The target is a DJ-1/PfpI domain-containing protein from Notoacmeibacter.

Target sequence: MKLDTCRIGILTTDGFDAPALHAIRDELRLEGAEVRLLSLADRRIRGWSKDGWSKEEHVDMVLDEVVRTDFDMLVIPPGLIAVDALKGERFAINFIARFHAGGRVVAACGHAPILLSEAGIVRGRIVTGTRTIRNDLRNAGAFVRESGPRSDRQIVTSAGNRELPDFISAIADRFLVRDRELESA

Starting minibinder: MSEKDKFIELENEAYLELKKKAKDKKSVRELFAEFLDKLAKSGSSFAKYYLKGFKKFVEEEFGVKFDDLQ

Predicted structure:
């Protein structure tokens, strides 16, 4: 399988886009990846669906427990409510920044790319996100596109749920390139 | 019922009312104001953590802007 050595942390909290989380997690697992759900401090979080708040998901690790080298990739799913909550958490923003500084892939979809700008890692990068965050991304110094997915070195971004299959493919492709880079070091 | 569960029920109720009854920006504002009144009367402290995000969600979903002081 493409990703059978890949360890992926999905970072989110209450308000995540439940269909998108499930699609990302399930498809990456089908490609062979070990996928763990990460969150702030709670072991149970609720998603958001077309009819509002949905059922709980169990959190595999809270951020205090995470050693960044436990994961090859960090994936931040869509969900405006969850993204807004994470945006207000300095610990989560610092975790993203340090994960990226370690040279590891960070992927974000929908509203989630705003967290990359909060982490200070989008300046000079080609990125995308949902329409309502694009001016914020530009103001942070990014080169913003209206559609994705966009890969710029270790950063992968996508605009929303219509692009989810392509976003997942871009994540997988980026891991395979990163893996070859690590082997040649 | 936990505070989180009370908050979730109030927001679900508000979201479903918005989906069902919202017809224009005025009706969205009225329905959201009703939600805020119910939330204030509920006394839930947990709701403060996610109210901002829900407000932004309603603004995007229904194409309205609320006063930042609300």
């Amino acid at each position: 399988m493409k990703l059978d050595t890949c360890r992926i942390g999905i970072l989110t909290t209450d308000g995540f886009d439940a269909p998108a989380l499930h699609a990302i997690r399930d498809e990456l697992r089908l490609e062979g990846a070990e996928v763990r759900l990460l969150s702030l401090a709670d072991r149970r979080i609720r998603g958001w669906s077309k009819d509002g708040w949905s059922k709980e998901e169990h959190v595999d690790m809270v951020l205090d427990e995470v050693v960044r080298t436990d994961f090859d990739m960090l994936v931040i799913p869509p969900g405006l409510i969850a993204v807004d909550a994470l945006k207000g958490e300095r610990f989560a923003i610092n975790f993203i920044a340090r994960f990226h500084a370690g040279g590891r892939v960070v992927a974000a979809c929908g509203h989630a790319p705003i967290l990359l700008s909060e982490a200070g890692i989008v300046r000079g990068r080609i990125v995308t996100g949902t329409r309502t965050i694009r001016n914020d991304l530009r103001n942070a110094g990014a080169f913003v596109r209206e559609s994705g997915p966009r890969s710029d070195r270790q950063i992968v971004t996508s605009a929303g749920n219509r692009e989810l299959p392509d976003f997942i493919s871009a994540i997988a492709d980026r891991f395979l390139v990163r893996d070859r880079e690590l082997e040649s070091a | 019922m936990s505070e989180k569960d009370k908050f979730i029920e109030l927001e679900n109720e508000a979201y479903l009312e918005l989906k069902k009854k919202a017809k224009d920006k005025k009706s969205v504002r009225e329905l959201f104001a009703e939600f805020l009144d119910k939330l204030a009367k509920s006394g839930s402290s947990f709701a403060k953590y996610y109210l901002k995000g829900f407000k932004k969600f309603v603004e995007e979903e229904f194409g309205v802007k609320f006063d930042d002081l609300q």

Every structure here, and every verdict on a sequence change, comes from computer prediction rather than measurement.

Trial 1 mutates the binder's Asn12 to Gln, Tyr15 to Phe, Leu16 to Tyr and Tyr50 to Glu. Asn12 and Tyr15, in helix 1, lie against the target's Trp48 to Trp53 stretch, while Leu16 has no stable contact. Tyr50, in helix 3, hydrogen bonds to target Asp14. The variant ranks far lower, with no reliable placement on the target. Putting a carboxylate beside Asp14 is a plausible cause, though any of the mutations could contribute.

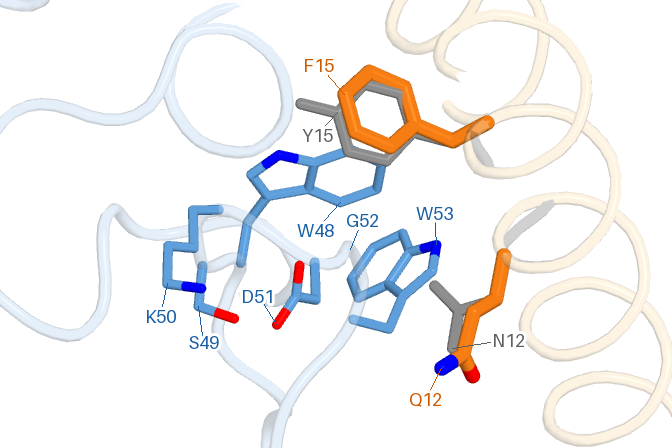
Tyr15 to Phe and Asn12 to Gln overlaid on the earlier pose near target Trp48 to Trp53, with old side chains gray, new ones orange and target residues blue. Dashes in these pictures mark polar contacts in a single prediction; the discussion ignores those that don't recur across predictions.

Trial 2 changes Asp5 to Thr, Ile8 to Gln, Gly53 to Leu and Phe54 to Ile. Asp5 forms a salt bridge with target Arg46, and Ile8 rests on target Arg46 and Trp53. The binder's Gly53 grazes target Leu80, Ile81 and Asp84, and Phe54 leans on target Trp48. This set underperforms badly in silico and yields no trustworthy pose. Leucine may not fit where glycine sat, and the other mutations could weaken both charge pairing and packing.

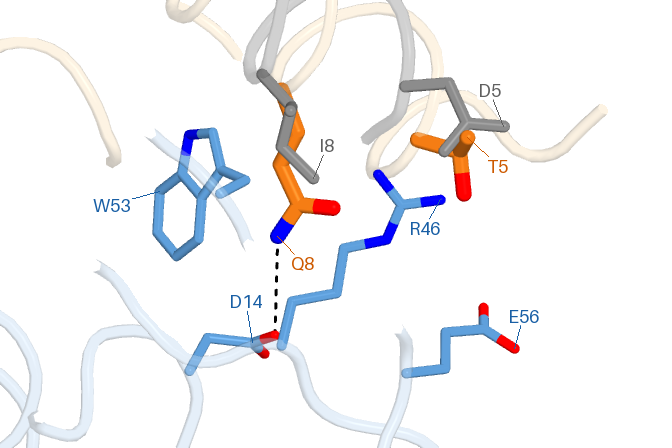
Ile8 to Gln and Asp5 to Thr, with target Asp14, Arg46 and Trp53.

Trial 3 tests Asn12 to Gln alone. The asparagine sits against target Gly52 and Trp53 and hydrogen bonds to the Trp53 backbone. The design ranks lower. Gln12 reaches the backbones of both Asp51 and Trp53 but stops packing on Trp53. Since new contacts also appear elsewhere, the interface offers no clear explanation for the drop.

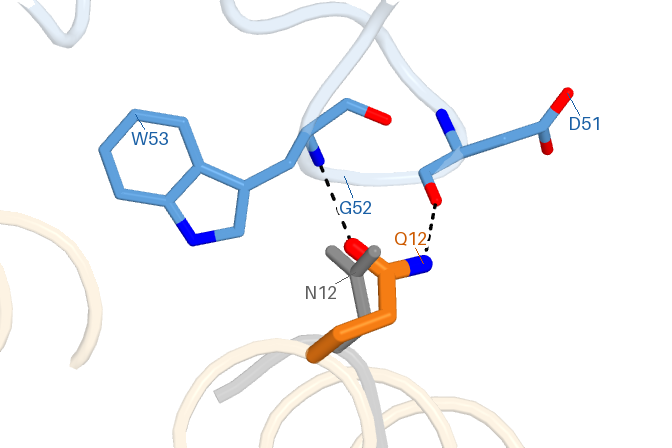
Asn12 to Gln, with target Asp51, Gly52 and Trp53.

Trial 4 stays in helix 1, with Asp5 to Trp, Asn12 to Val, Tyr15 to Asn and Lys19 to Arg. Asp5 pairs with target Arg46 and Lys19 with target Asp51, while Asn12 and Tyr15 hydrogen bond to the backbone of the target's Ser49 to Trp53 loop. The result is a much lower rank and no dependable docking. Valine's side chain cannot hydrogen bond and asparagine has no ring, so the hold on that loop probably suffers.

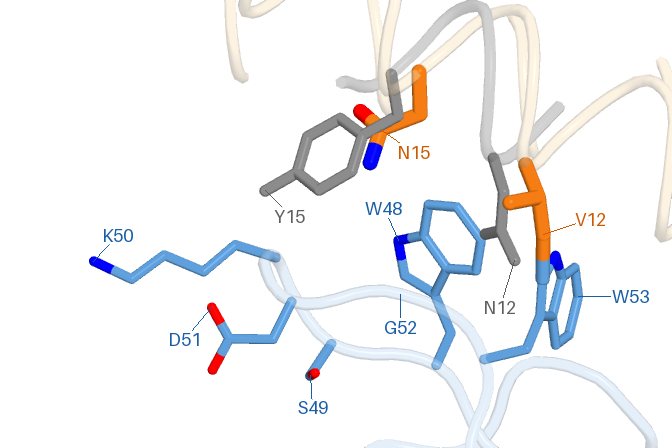
Tyr15 to Asn and Asn12 to Val, with target Trp48 to Trp53.

Trial 5 combines Asp5 to Met, Tyr15 to Phe, Phe54 to Met and Glu60 to Asp. Asp5 pairs with target Arg46, Tyr15 and Phe54 both touch target Trp48, and Glu60 hydrogen bonds to target His111 and Thr132. It underperforms by a wide margin, and its position on the target is uncertain. Even conservative swaps may add up, as these remove a hydroxyl, a ring and some reach along with a charge.

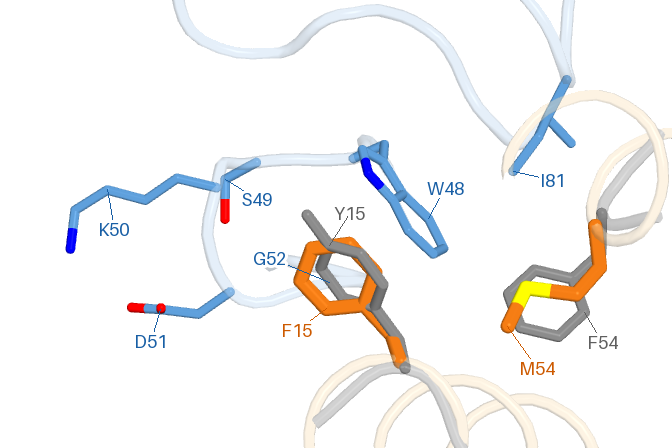
Tyr15 to Phe and Phe54 to Met overlaid on the earlier pose, with target Trp48 to Gly52 and Ile81.

Trial 6 makes Phe7 to Ala, Tyr15 to Leu, Phe57 to Asp and Glu60 to Asn. Phe7 touches target Trp53, Tyr15 and Phe57 both meet target Trp48, and Glu60 lies by target Leu80, His111 and Thr132. The rank falls steeply, and no convincing complex emerges. Stripping aromatic rings from around the target's tryptophans is the likely problem, although no single mutation can be blamed.

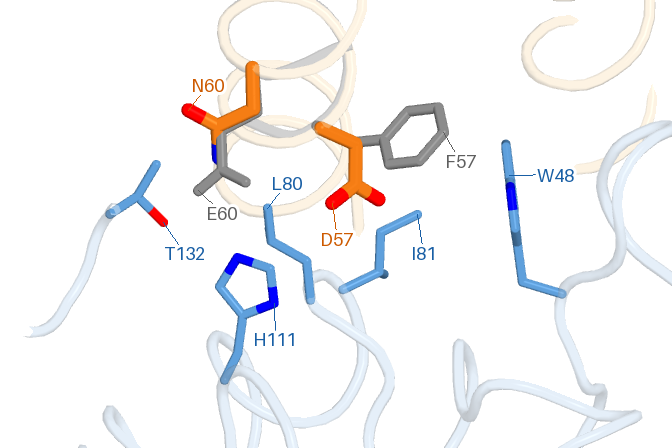
Glu60 to Asn and Phe57 to Asp overlaid on the earlier pose, with target Trp48, Leu80, Ile81, His111 and Thr132.

Trial 7 joins Asn12 to Gln with Tyr49 to Ile, Lys52 to Asn and Phe57 to Tyr in helix 3. Asn12 lies on target Gly52 and Trp53, Tyr49 has no lasting contact, Lys52 forms a salt bridge with target Asp84, and Phe57 sits against target Trp48 and Ile81. This variant outperforms the starting sequence in silico and becomes the working design, with all four mutations.

Gln12 now bonds to the Asp51 and Trp53 backbones while also packing on Trp53. Ile49 brushes target Ala85, Asn52 hydrogen bonds to Asp84, and Tyr57 adds a hydrogen bond to Trp48. Because Gln12 alone ranks lower, the gain presumably depends on the helix 3 mutations, separately or in concert with it.

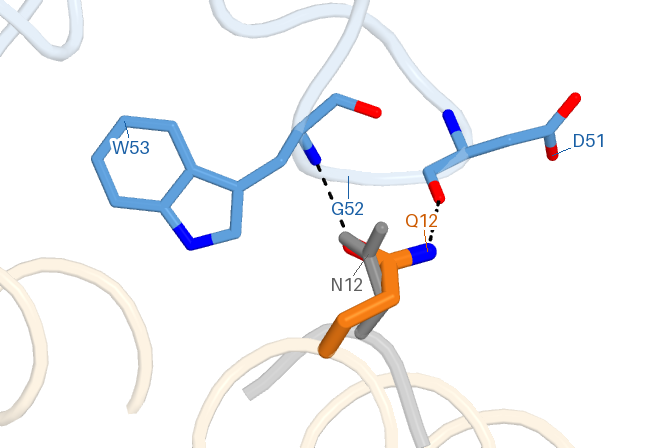
Asn12 to Gln in this combination, with target Asp51, Gly52 and Trp53.

Trial 8 mutates Phe54 to Glu, replacing a helix 3 ring that rests on target Trp48. On its own, this sends the design far down the ranking and leaves it without a credible pose. The position probably needs a nonpolar side chain, since a carboxylate is costly to shield from water and gives the indole little to pack against.

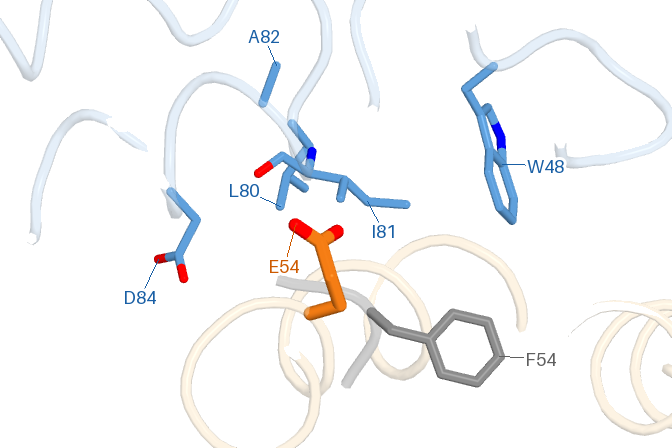
Phe54 to Glu overlaid on the earlier pose, with target Trp48, Leu80, Ile81, Ala82 and Asp84.

Trial 9 is Tyr15 to Thr. The tyrosine covers target Trp48, Asp51 and Gly52 and hydrogen bonds to the backbone of target Lys50. The mutant underperforms the working design heavily. Thr15 only skims Trp48, binder Gln12 stops packing on target Trp53, and binder Tyr57 loses its hydrogen bond to Trp48. Threonine has a hydroxyl too, but seems too short to bring it to the loop or to fill the space.

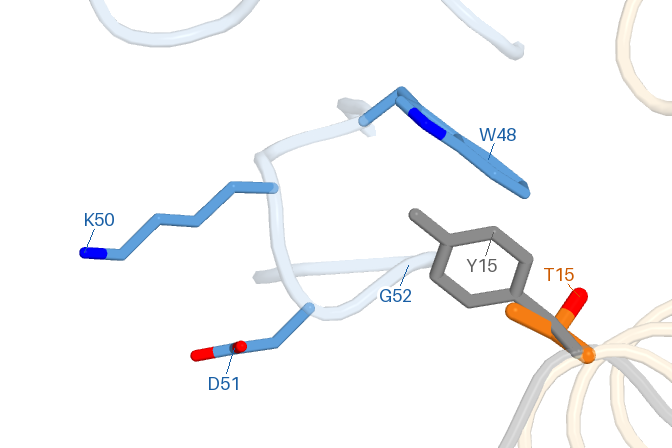
Tyr15 to Thr, with target Trp48, Lys50, Asp51 and Gly52.

Trial 10 changes Glu11 to Met in helix 1, where the glutamate both touches and hydrogen bonds to target Trp53. It ranks higher, and Met11 is carried into the working design. The methionine nestles against target Trp48, Trp53 and Ile81. Binder Ile8 also gains a backbone hydrogen bond to Trp53, and binder Tyr50 gains a hydrogen bond to target Thr13. A flexible nonpolar chain apparently suits this greasy patch well enough to outweigh the glutamate's lost bond.

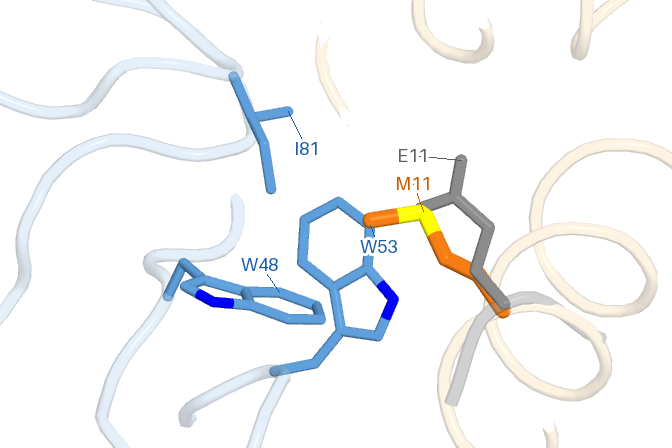
Glu11 to Met, with target Trp48, Trp53 and Ile81.

Trial 11 tries Lys56 to Leu. This helix 3 lysine touches target Leu80 and pairs with target Asp84, but is also near the like-charged target Lys87. The ranking is essentially unchanged, so the working design keeps Lys56. Leucine holds on to Leu80, and binder Asn52 now packs against Asp84. Losing an attraction and a repulsion together may roughly cancel.

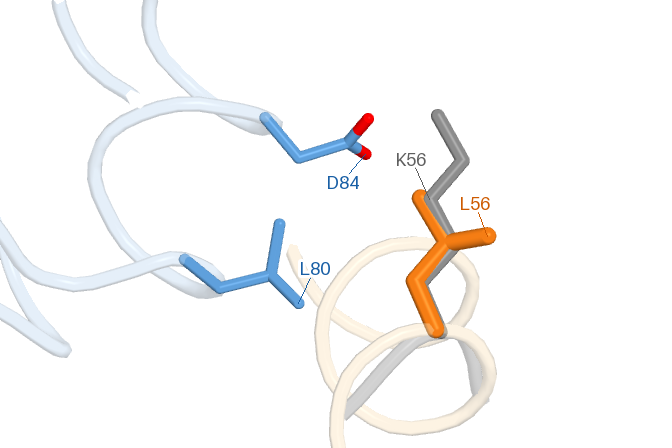
Lys56 to Leu, with target Leu80 and Asp84.

Trial 12 makes Phe7 to Trp, Tyr15 to Glu, Phe54 to Leu and Tyr57 to Phe. Phe7 has no persistent contact in the working design, whereas the other three all touch target Trp48. The variant ranks far lower. Trp7 finds no partner, Glu15 hardly reaches Trp48, Leu54 merely grazes target Ile81, and Phe57 packs but cannot hydrogen bond. Binder Met11 also comes away from Trp48, which suggests a general loosening around that tryptophan.

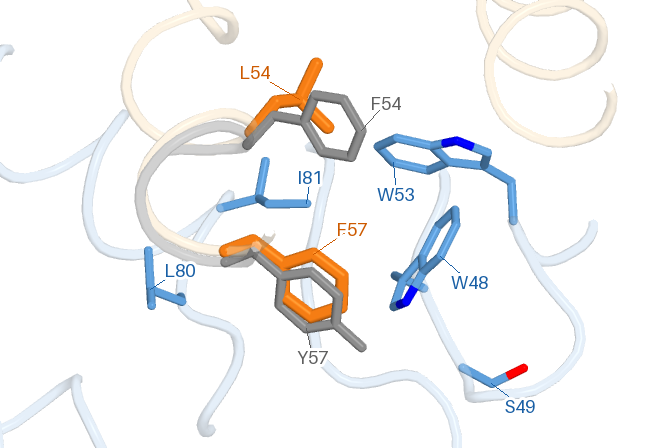
Tyr57 to Phe and Phe54 to Leu, with target Trp48, Ser49, Trp53, Leu80 and Ile81.

Trial 13 combines Lys4 to Met, Ile8 to Thr, Tyr57 to Glu and Glu60 to Ser. Lys4 forms salt bridges with target Asp14 and Asp42, and Ile8 lies on target Arg46 and Trp53. Tyr57 meets target Trp48 and Ile81, and Glu60 bonds to target His111 and Thr132. In silico it underperforms severely, with no well-defined pose. The lost salt bridges and the new charge beside Trp48 are both reasonable suspects.

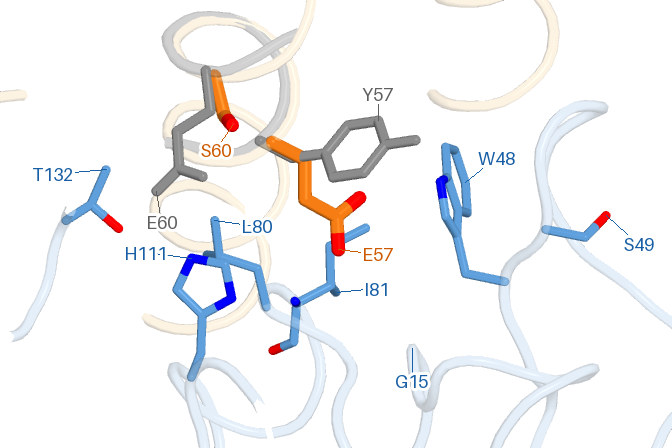
Tyr57 to Glu and Glu60 to Ser overlaid on the earlier pose, with target Trp48, Leu80, Ile81, His111 and Thr132.

Trial 14 reverses a charge with Glu60 to Lys. The glutamate packs against target Leu80, His111 and Thr132 and hydrogen bonds to the latter two. The design ranks lower. Lys60 makes no sustained contact, and binder Tyr57 loses its hydrogen bond to target Trp48. A positive charge may be unwelcome near His111.

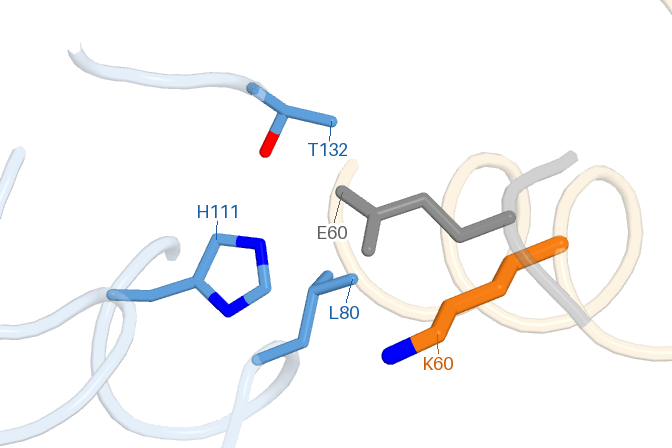
Glu60 to Lys, with target Leu80, His111 and Thr132.

Trial 15 puts a short neutral residue at the same site by Leu80, His111 and Thr132, with Glu60 to Thr. It comes out about level with the working design, which stays as it is. Thr60 has no regular contact either, so the glutamate's hydrogen bonds appear to contribute little.

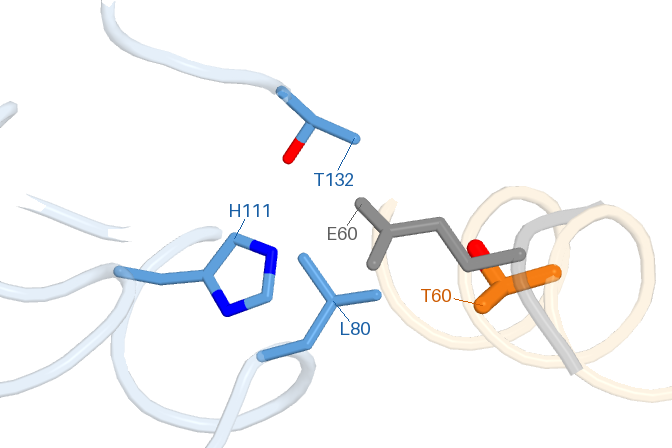
Glu60 to Thr, with target Leu80, His111 and Thr132.

Trial 16, Glu60 to Gln, removes the charge but keeps the length that lets the glutamate reach target His111 and Thr132. The rank barely moves, and Glu60 is retained. Gln60 lightly touches Leu80 and His111, and the bond from binder Tyr57 to target Trp48 disappears, as it does with lysine. That points to lysine's charge, more than the missing contacts, as the reason for its lower rank.

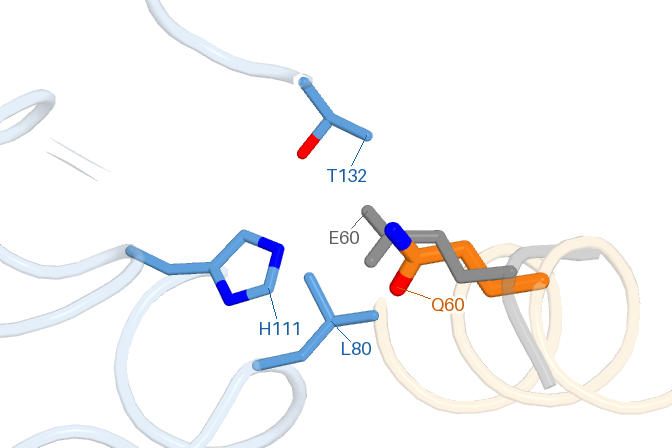
Glu60 to Gln, with target Leu80, His111 and Thr132.

Trial 17 mutates Tyr15 to Trp. Here the tyrosine spans target Trp48, Lys50, Asp51 and Gly52 and bonds to the Lys50 backbone. The two perform about equally in silico, so Tyr15 stays. Trp15 packs only against Trp48 but preserves the backbone hydrogen bond. Taken with the threonine result, this suggests that the position needs a large ring carrying a hydrogen bond donor.

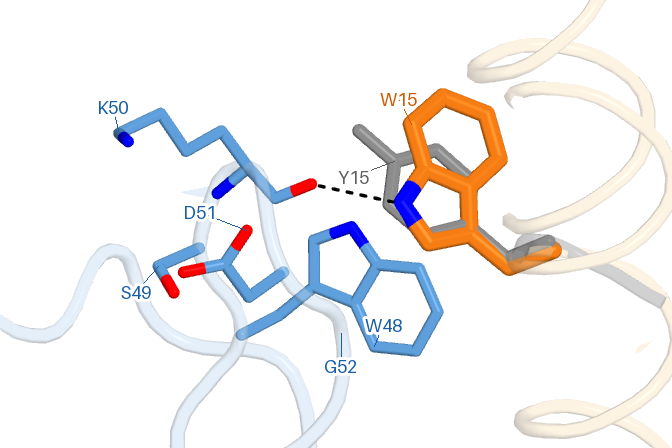
Tyr15 to Trp, with target Trp48 to Gly52.

Trial 18 makes Met11 to Leu, Gln12 to His, Tyr15 to Val and Lys19 to Glu. Met11 contacts target Trp48, Trp53 and Ile81. The other three hydrogen bond to the backbone of the target's Lys50 to Trp53 segment, and Lys19 also pairs with Asp51. The variant underperforms the working design. Leu11 keeps only Trp53 and Val15 only Trp48, while His12 and Glu19 make glancing contacts. Losing the backbone bonds probably hurts, though the contacts don't explain why the drop is milder than with Thr15 alone.

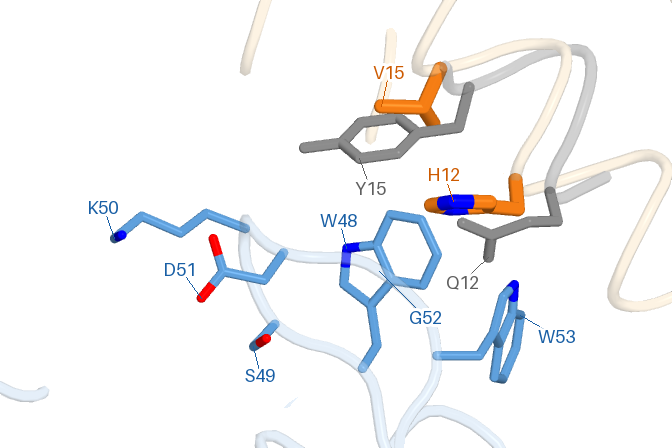
Tyr15 to Val and Gln12 to His, with target Trp48 to Trp53.

The best design overall is the one from trial 10, which carries Glu11 to Met, Asn12 to Gln, Tyr49 to Ile, Lys52 to Asn and Phe57 to Tyr. It ranks far higher than the start, and its interface is predicted with confidence.

Final sequence: MSEKDKFIELMQEAYLELKKKAKDKKSVRELFAEFLDKLAKSGSSFAKIYLNGFKKYVEEEFGVKFDDLQ

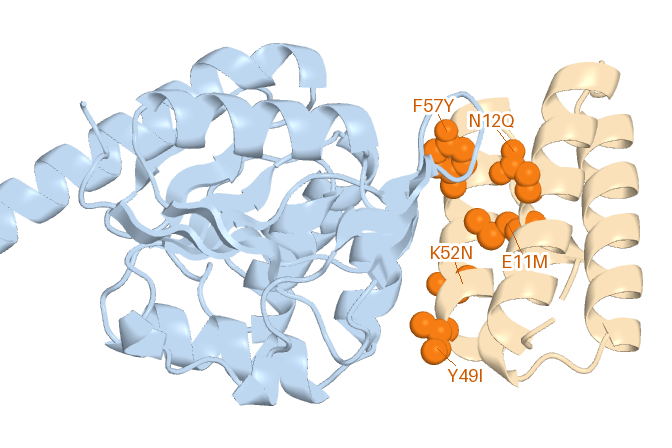
The whole final complex, with the target pale blue, the binder pale orange and the side chains that differ from the start as orange spheres.

Above all, the predictions favor close packing around the target's Trp48, Trp53 and Ile81. On the binder, that means a flexible nonpolar residue such as Met at 11, Phe at 54, and a large aromatic hydrogen bond donor, Tyr or Trp, at 15. Single mutations support each of these. Tyr57 and Gln12 add hydrogen bonds to target Trp48 and the neighboring loop, but are supported only as part of a combination.

Around that core, the modeled interface uses the binder's Lys4 and Lys19 for salt bridges to target aspartates, Ile8 for packing, and Tyr50 and Asn52 for hydrogen bonds. None is tested alone, nor is the closely placed Gly53. Position 56 accepts Lys or Leu, and position 60 accepts Glu, Gln or Thr. The predictions argue against an acid at 54, a small residue at 15, a lysine at 60, and removing several of the rings around Trp48 at once.